The target is an RNA polymerase sigma factor from Lachnospiraceae, or possibly one domain of it. Sigma factors direct bacterial RNA polymerase to promoters.

Target sequence: MAEEEKLLMRLKNRKRNAIDEAIEVYTPYLSTVLYNMLGNRLPKEDIEEILSDVFVTLWKNADTIDLEKGTLRAYLAAVARNFALKN

The binder is a nanobody of 120 residues, with binding loops CDR1, CDR2 and CDR3.

Starting sequence: QVKLQQSGGGLVQPGGSLRLSCAASESSRSILRMGWYRQAPGNQRELVATISMFGSLNYADSVKGRFTISRDNAKNTVYLQMNNLEPGDTAVYYCNLKPLLPTSDNDNYWGQGTQVTVSS

Structure prediction before any mutation:
Amino acid sequence: MAEEEKLLMRLKNRKRNAIDEAIEVYTPYLSTVLYNMLGNRLPKEDIEEILSDVFVTLWKNADTIDLEKGTLRAYLAAVARNFALKN
Amino acid sequence: QVKLQQSGGGLVQPGGSLRLSCAASESSRSILRMGWYRQAPGNQRELVATISMFGSLNYADSVKGRFTISRDNAKNTVYLQMNNLEPGDTAVYYCNLKPLLPTSDNDNYWGQGTQVTVSS
Repeated sequence: MAEEEKLLMRLKNRKRNAIDEAIEVYTPYLSTVLYNMLGNRLPKEDIEEILSDVFVTLWKNADTIDLEKGTLRAYLAAVARNFALKN
Repeated sequence: QVKLQQSGGGLVQPGGSLRLSCAASESSRSILRMGWYRQAPGNQRELVATISMFGSLNYADSVKGRFTISRDNAKNTVYLQMNNLEPGDTAVYYCNLKPLLPTSDNDNYWGQGTQVTVSS
């Protein structure tokens, strides 16, 4: 909770090491989400491109994210699922 | 701005081995992919091997089973172990870095190149 608020604030302030931290923290979870949806249909490289797109989306849209409406983890999972459905 | 410093290379007999290194001088950007390309005179630059930030490996068919790419994340350094070298591997080898968050100015960074010559 407090860690997500700190991380999101640093992303909103465009601190580059914040995206590195987000990747470290959320890749295990987001990989599980994506492999459960796509692991039978897409090769690892394609799934990893979706992972990179999720983090690019986080970087670009950080200003719009509101932790009163949900967690950063939930936001990222929703973005990942949306990308997965388009594949 | 990212600068890539390559090392290794040189002259080797057929069947020999070489190890190339490429260190990124800047850590202000997440690195999506690093790798190696090569160019022989008169030919286009071709992919040799890449490694992604998520651990995915990609090799040209001509080097599979002979070359191994690896990465030291702490040093932002990529290595290419080249075994059973053949005269057809003779080329200038270029390190490549693709950042996660590209800019409109430059989406890829290239090393200075190192000559690998496989000859008797």

The site is almost entirely helical. It includes the nonpolar target residues I19, I23, L51, V56 and W59, an acidic stretch of E45, D46, E48, E49 and D53, and the basic R16, K44 and K60. Numbering is sequential along each chain, with no antibody scheme applied.

All structures here are computed, and the effect of each change is inferred from the predicted interface, not measured. Each trial is compared with the baseline, the best design up to that point.

The first trial replaces G with T at position 55 and L with V at position 101. The glycine has no steady contact, while the leucine rests on target R16, V56 and W59. The variant is a poorer predicted binder, with no dependable placement on the target. A branched side chain in place of glycine may strain CDR2, but its effect cannot be separated from that of the valine.

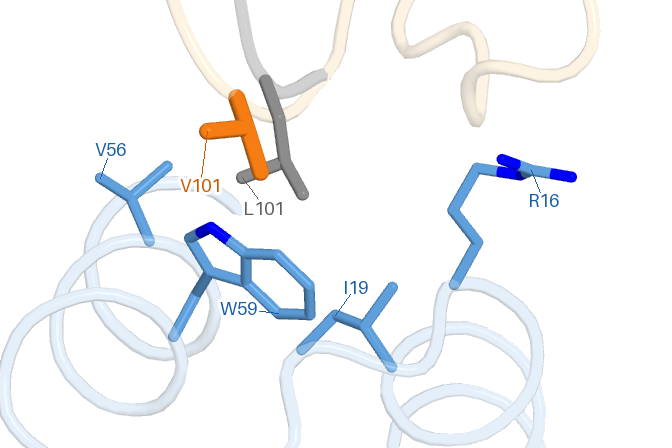
L to V at position 101 near target R16, I19, V56 and W59, with the old side chain gray, the new one orange and target residues blue. Each close-up shows one of several predicted models, with close polar atoms joined by dashes; the text goes by what most predictions agree on, which may be fewer bonds.

The second trial takes S to T at position 56 and L to R at position 57, both in CDR2. The serine grazes target K44, E45 and E48, and the leucine grazes E45. Computed binding is essentially unchanged, and the baseline stays. Threonine packs against E48 and hydrogen-bonds to it, but the arginine finds no steady partner despite the nearby acids.

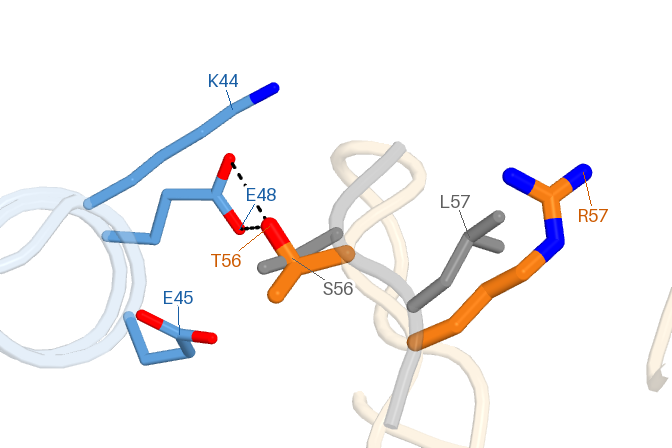
S to T at position 56 and L to R at position 57, with target K44, E45 and E48.

In the third trial, the replacements are S to N at position 52, which hydrogen-bonds to target E48, and P to H at position 99, which has no steady contact. The pair is predicted to strengthen binding and is carried forward. Asparagine keeps the bond to E48, and histidine makes no lasting contact, so the contacts leave the gain unexplained.

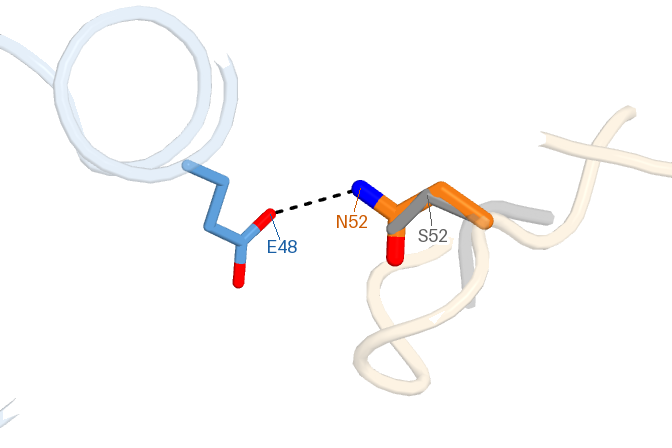
S to N at position 52, beside target E48.

The fourth trial makes S to I at position 30 and F to I at position 54. The serine hydrogen-bonds to target D20, and the phenylalanine lies against T27, E48, L51 and S52. Computed binding goes down sharply, and no reliable pose emerges. Isoleucine probably cannot cover the surface that the flat ring does, though neither replacement is tested alone.

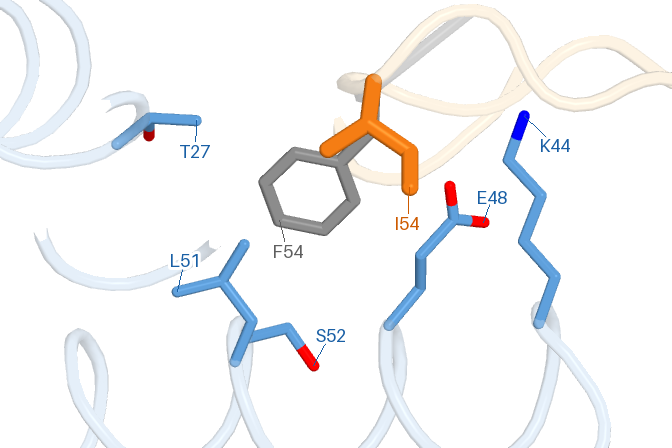
F to I at position 54, laid onto the baseline pose, with target T27, K44, E48, L51 and S52.

The fifth trial pairs L to G at position 32 with S to N at position 56. In this baseline the leucine brushes target S52, and the serine hydrogen-bonds to K44 and E48. The variant underperforms badly in silico and cannot be placed with confidence. Glycine may loosen CDR1, and asparagine may fit poorly where the small hydroxyl sat.

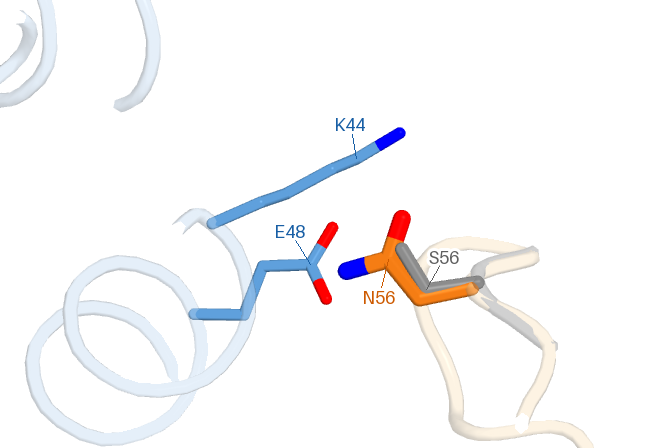
S to N at position 56, laid onto the baseline pose, with target K44 and E48.

The sixth trial makes F to Y at position 54, L to Y at position 100 and L to W at position 101. The phenylalanine lies on target T27, E48, L51 and S52, the first leucine on S52 and V56, and the second on I19, V56 and W59. Together they are predicted to weaken binding. In a shifted pose, binder Y54 hydrogen-bonds to target T27 and binder Y100 moves onto I19 and W59, but the tryptophan only skims R16 and W59. Neither CDR3 replacement touches V56, which suggests that the larger rings fit this patch less closely.

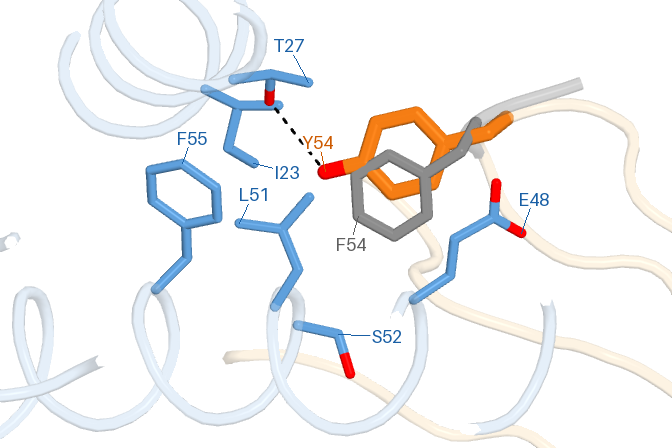
F to Y at position 54, among target I23, T27, E48, L51, S52 and F55.

The seventh trial replaces S with Y at position 28, which has no steady contact, and S with R at position 56, which bonds to target K44 and E48. The result is a much poorer predicted binder with an uncertain pose. Arginine could suit the glutamate, but its length and charge may conflict with the neighboring lysine.

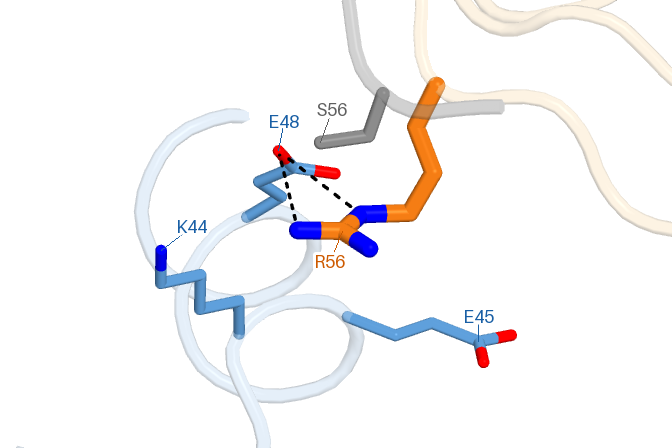
S to R at position 56, with target K44, E45 and E48.

The eighth trial combines S to I at position 30, where the serine bonds to target D20, with N to K at position 58, which has no steady contact. Computed binding goes up, and this becomes the baseline. Isoleucine packs on target I19, while lysine lies along E45 and forms a salt bridge with D46. The pose shifts, letting binder R33 and K98 pair with target E49, although position 56 loses its bond to K44. Nonpolar packing and better charge matching plausibly both contribute. Since isoleucine is acceptable here, the loss in the fourth trial more likely came from position 54.

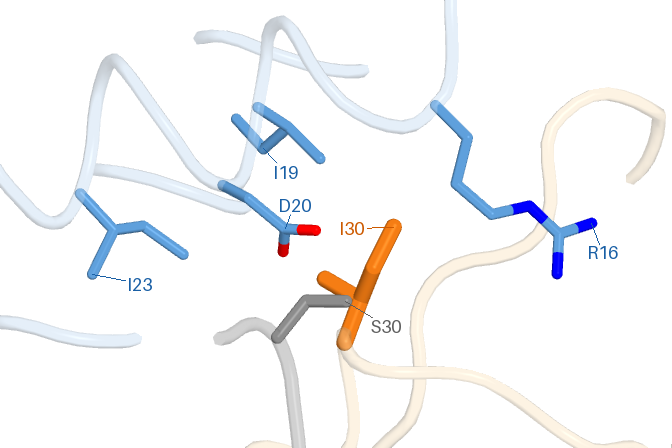
S to I at position 30, with target R16, I19, D20 and I23.

The ninth trial takes L to Y at position 32, which sits against target S52, and S to R at position 56, which bonds to E48. It is predicted to weaken binding greatly, and the complex has no trustworthy arrangement. Both replacements add bulk where the nanobody already meets the target, so either could crowd the interface.

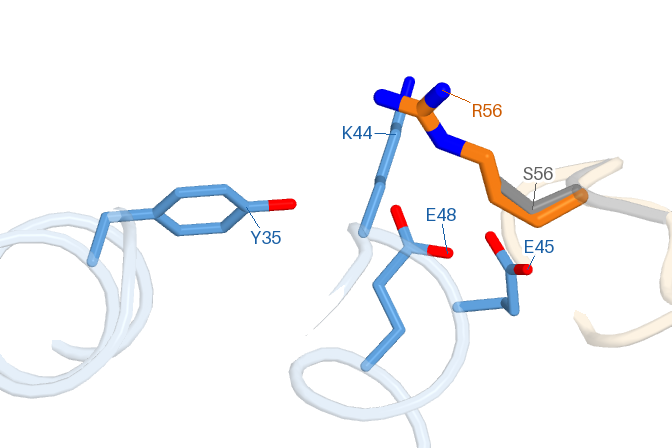
S to R at position 56, laid onto the baseline pose, with target Y35, K44, E45 and E48.

In the tenth trial, I to S at position 31, which has no steady contact, accompanies S to R at position 56, the partner of target E48. Computed binding drops steeply. The arginine forms a salt bridge with E48 but also lies close to the like charge of K44. The pose shifts, and binder K58 and K98 lose their salt bridges to target D46 and E49. One new ion pair seems to come at the cost of two existing ones.

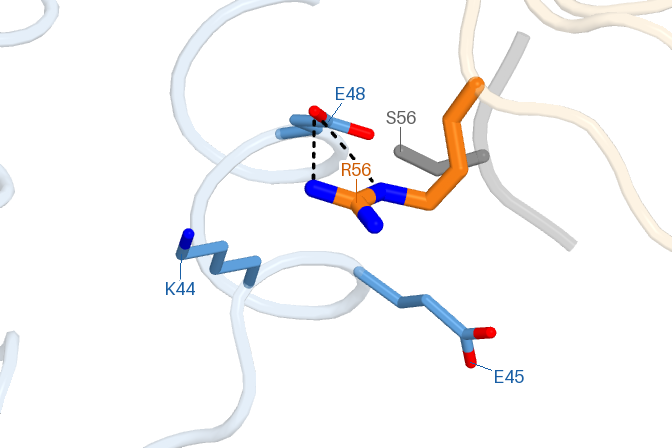
S to R at position 56, near target K44, E45 and E48.

The eleventh trial unites I to S at position 31, L to Y at position 32 and S to R at position 56. The isoleucine has no steady partner, the leucine touches target S52, and the serine bonds to E48. This design underperforms by a wide margin in silico, without a dependable pose. Arginine at position 56 is the common suspect across these losses, though it never appears alone.

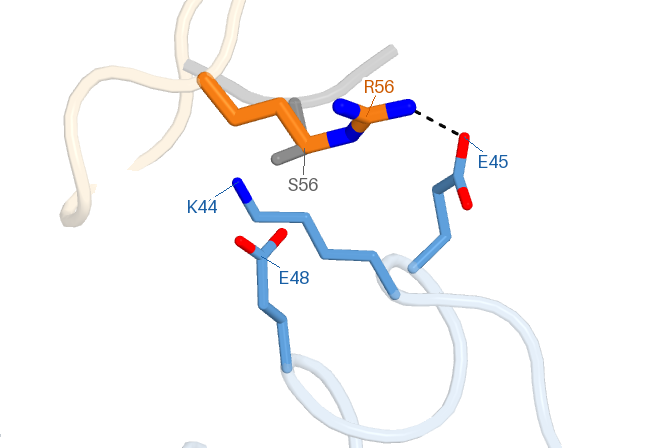
S to R at position 56, alongside target K44, E45 and E48.

The twelfth trial makes N to H at position 52 and L to I at position 100. The asparagine bonds to target E48, and the leucine now spans I19, V56 and W59. The variant is a far poorer predicted binder. Histidine still packs on E48 but directs its hydrogen bond to E49, and isoleucine keeps I19 and W59 while losing V56. Branching nearer the backbone may spoil the fit, and new contacts at positions 54 and 56 do not compensate.

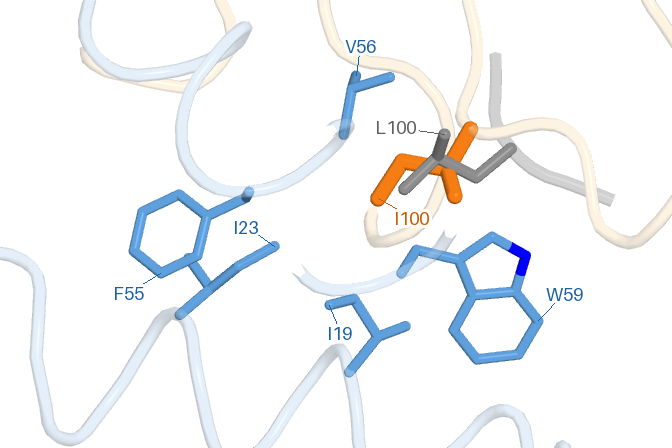
L to I at position 100, with target I19, I23, F55, V56 and W59.

The thirteenth trial makes R to Y at position 29, K to Y at position 98 and L to T at position 101. The arginine grazes target D20, the lysine forms salt bridges with E49 and D53 and bonds to S52, and position 101 has a backbone hydrogen bond with W59. The variant outperforms the baseline in silico and replaces it. Binder Y29 packs on target R16 and W59 and makes a backbone hydrogen bond with R16. Binder Y98 packs on E49 and V56 and hydrogen-bonds to D53, while threonine preserves the bond with W59. The broader packing may outweigh the lost salt bridges, but the credit belongs to the set.

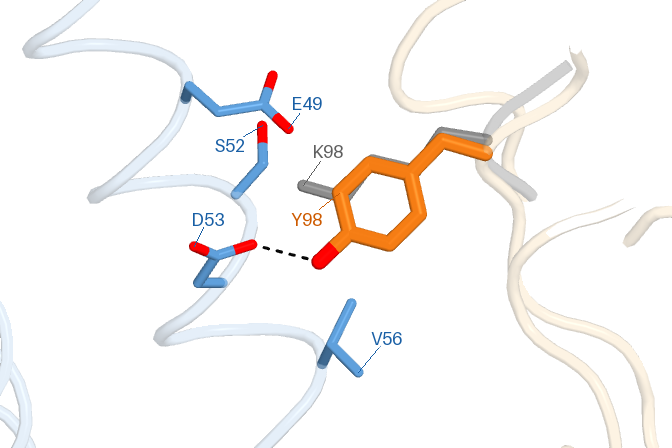
K to Y at position 98, with target E49, S52, D53 and V56.

The fourteenth trial replaces R with Y at position 33, which forms a salt bridge with target E49, and P with A at position 102, which skims R14 and W59. Computed binding goes down heavily, and the pose becomes unreliable. E49 probably needs its remaining positive partner, although losing the proline could also relax CDR3.

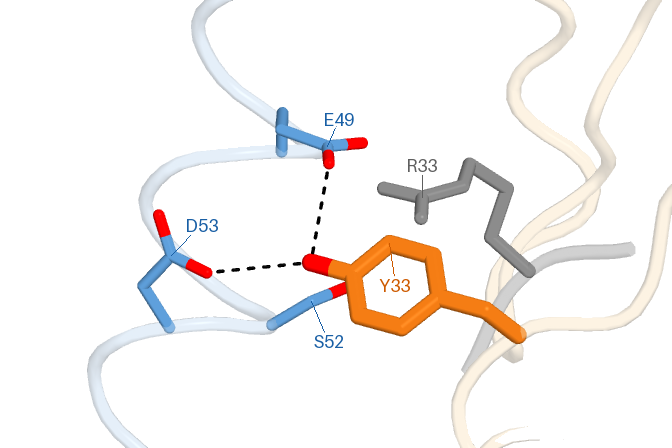
R to Y at position 33, with target E49, S52 and D53.

The fifteenth trial makes Y to D at position 29, L to F at position 100 and S to N at position 104. The tyrosine lies on target R16 and W59, the leucine on I19, V56 and W59, and the serine brushes W59 and K60. These are predicted to weaken binding severely. Aspartate scarcely reaches R16 despite its opposite charge, and binder Y98 leaves target E49. Phenylalanine adds contacts with I23 and F55, and asparagine packs on K60, but these gains apparently cannot offset the losses.

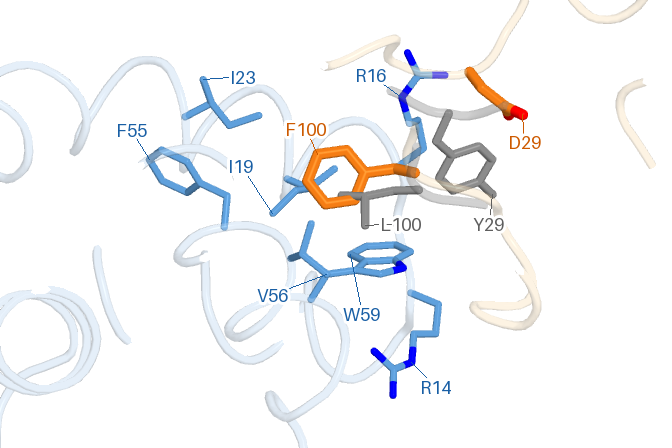
L to F at position 100 and Y to D at position 29, with target R14, R16, I19, I23, F55, V56 and W59.

The sixteenth trial combines L to H at position 32, S to N at position 56 and Y to G at position 98. The leucine touches target S52, the serine E45 and E48, and the tyrosine E49, D53 and V56. The outcome is a much poorer predicted binder with no credible pose. Removing the tyrosine ring likely leaves a gap, though all three replacements alter contact residues.

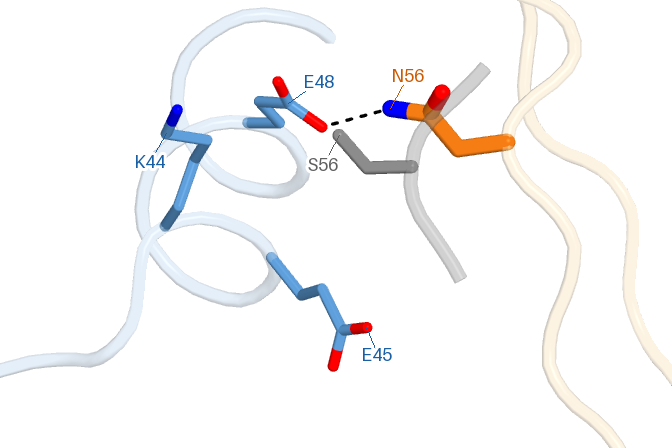
S to N at position 56, with target K44, E45 and E48.

The seventeenth trial restores two starting residues, with K to N at position 58 and T to L at position 101. The lysine engages target E45 and D46, and position 101 has its backbone bond with W59. Computed binding falls a long way. Asparagine makes no steady contact, leucine only grazes W59, and binder Y98 loses its hold on target E49 and D53. The lysine's charge and reach probably help secure this edge, although the leucine may share the blame.

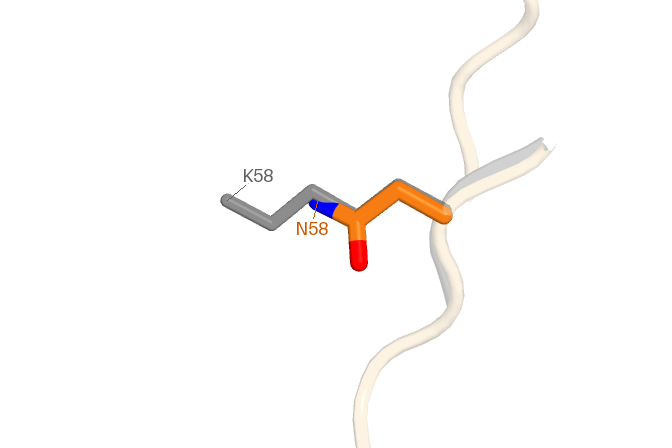
K to N at position 58, with the baseline binder laid onto the new pose and no target residue near enough to draw.

The eighteenth trial takes I to V at position 30, which packs on target I19, and L to P at position 100, which covers I19, V56 and W59. In silico, the variant underperforms greatly. Valine keeps I19, but proline retains only V56, and binder K58 loses target E45 and D46. Proline's short, rigid ring seems unable to span the nonpolar patch.

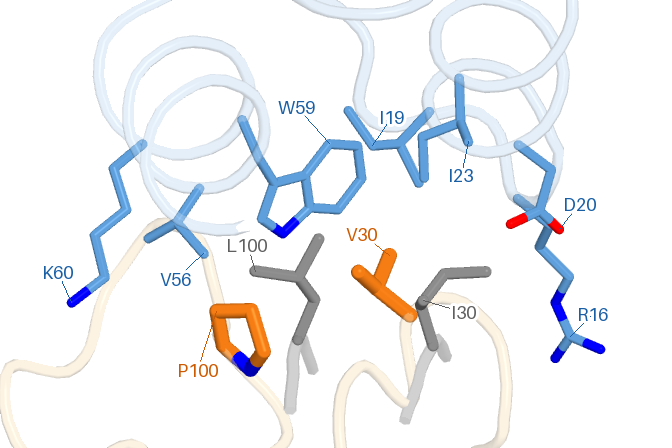
L to P at position 100 and I to V at position 30, with target R16, I19, D20, I23, V56, W59 and K60.

The nineteenth trial makes Y to R at position 29, L to I at position 32 and L to F at position 100. The tyrosine rests on target R16 and W59, the first leucine on S52, and the second on I19, V56 and W59. The set is predicted to weaken binding markedly. Arginine keeps the backbone bond with R16 but loses the packing, isoleucine only brushes S52 and V56, and phenylalanine misses I19. Binder Y98 also loses E49, D53 and V56, which suggests that these side chains fit as a group.

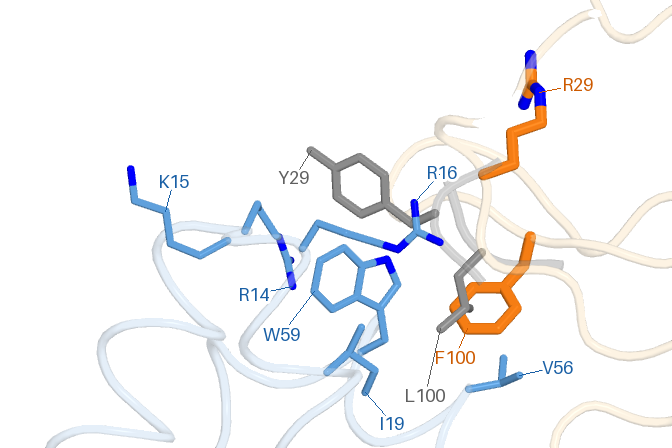
L to F at position 100 and Y to R at position 29, with target R14, K15, R16, I19, V56 and W59.

The best design is that of the thirteenth trial, a far better predicted binder than the start, with a confidently modelled interface. It carries Y29, I30, N52, K58, Y98, H99 and T101 as its replacements.

Final sequence: QVKLQQSGGGLVQPGGSLRLSCAASESSYIILRMGWYRQAPGNQRELVATINMFGSLKYADSVKGRFTISRDNAKNTVYLQMNNLEPGDTAVYYCNLYHLTPTSDNDNYWGQGTQVTVSS

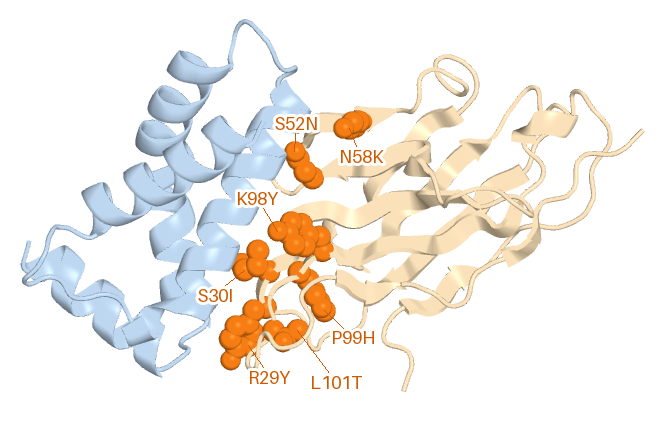
The final complex, with the target pale blue, the binder pale orange and side chains that differ from the start shown as orange spheres.

Because every trial changes several residues, the preferences at single positions remain inferences. On the nonpolar part of the site, the predictions favor leucine at binder position 100 across target I19, V56 and W59, isoleucine at 30 on I19, and tyrosine at 29 on R16 and W59. Phenylalanine at 54 covers target E48 and L51, while methionine at 53 meets I23, leucine at 32 meets S52, and threonine at 101 keeps a backbone bond with W59.

On the acidic part, they favor arginine at binder position 33 for target E49, lysine at 58 for D46, and tyrosine at 98, which both packs and bonds to D53. Target E48 is best served by small neutral hydrogen-bond donors, asparagine at 52 and serine or possibly threonine at 56. Binder D107 adds a salt bridge with target K60.

The predictions disfavor arginine or asparagine at binder position 56, replacing the leucines at 32 and 100, and giving up the rings at 29, 54 and 98 or the charges at 33 and 58. A new contact appears to help only when the surrounding fit can accommodate it.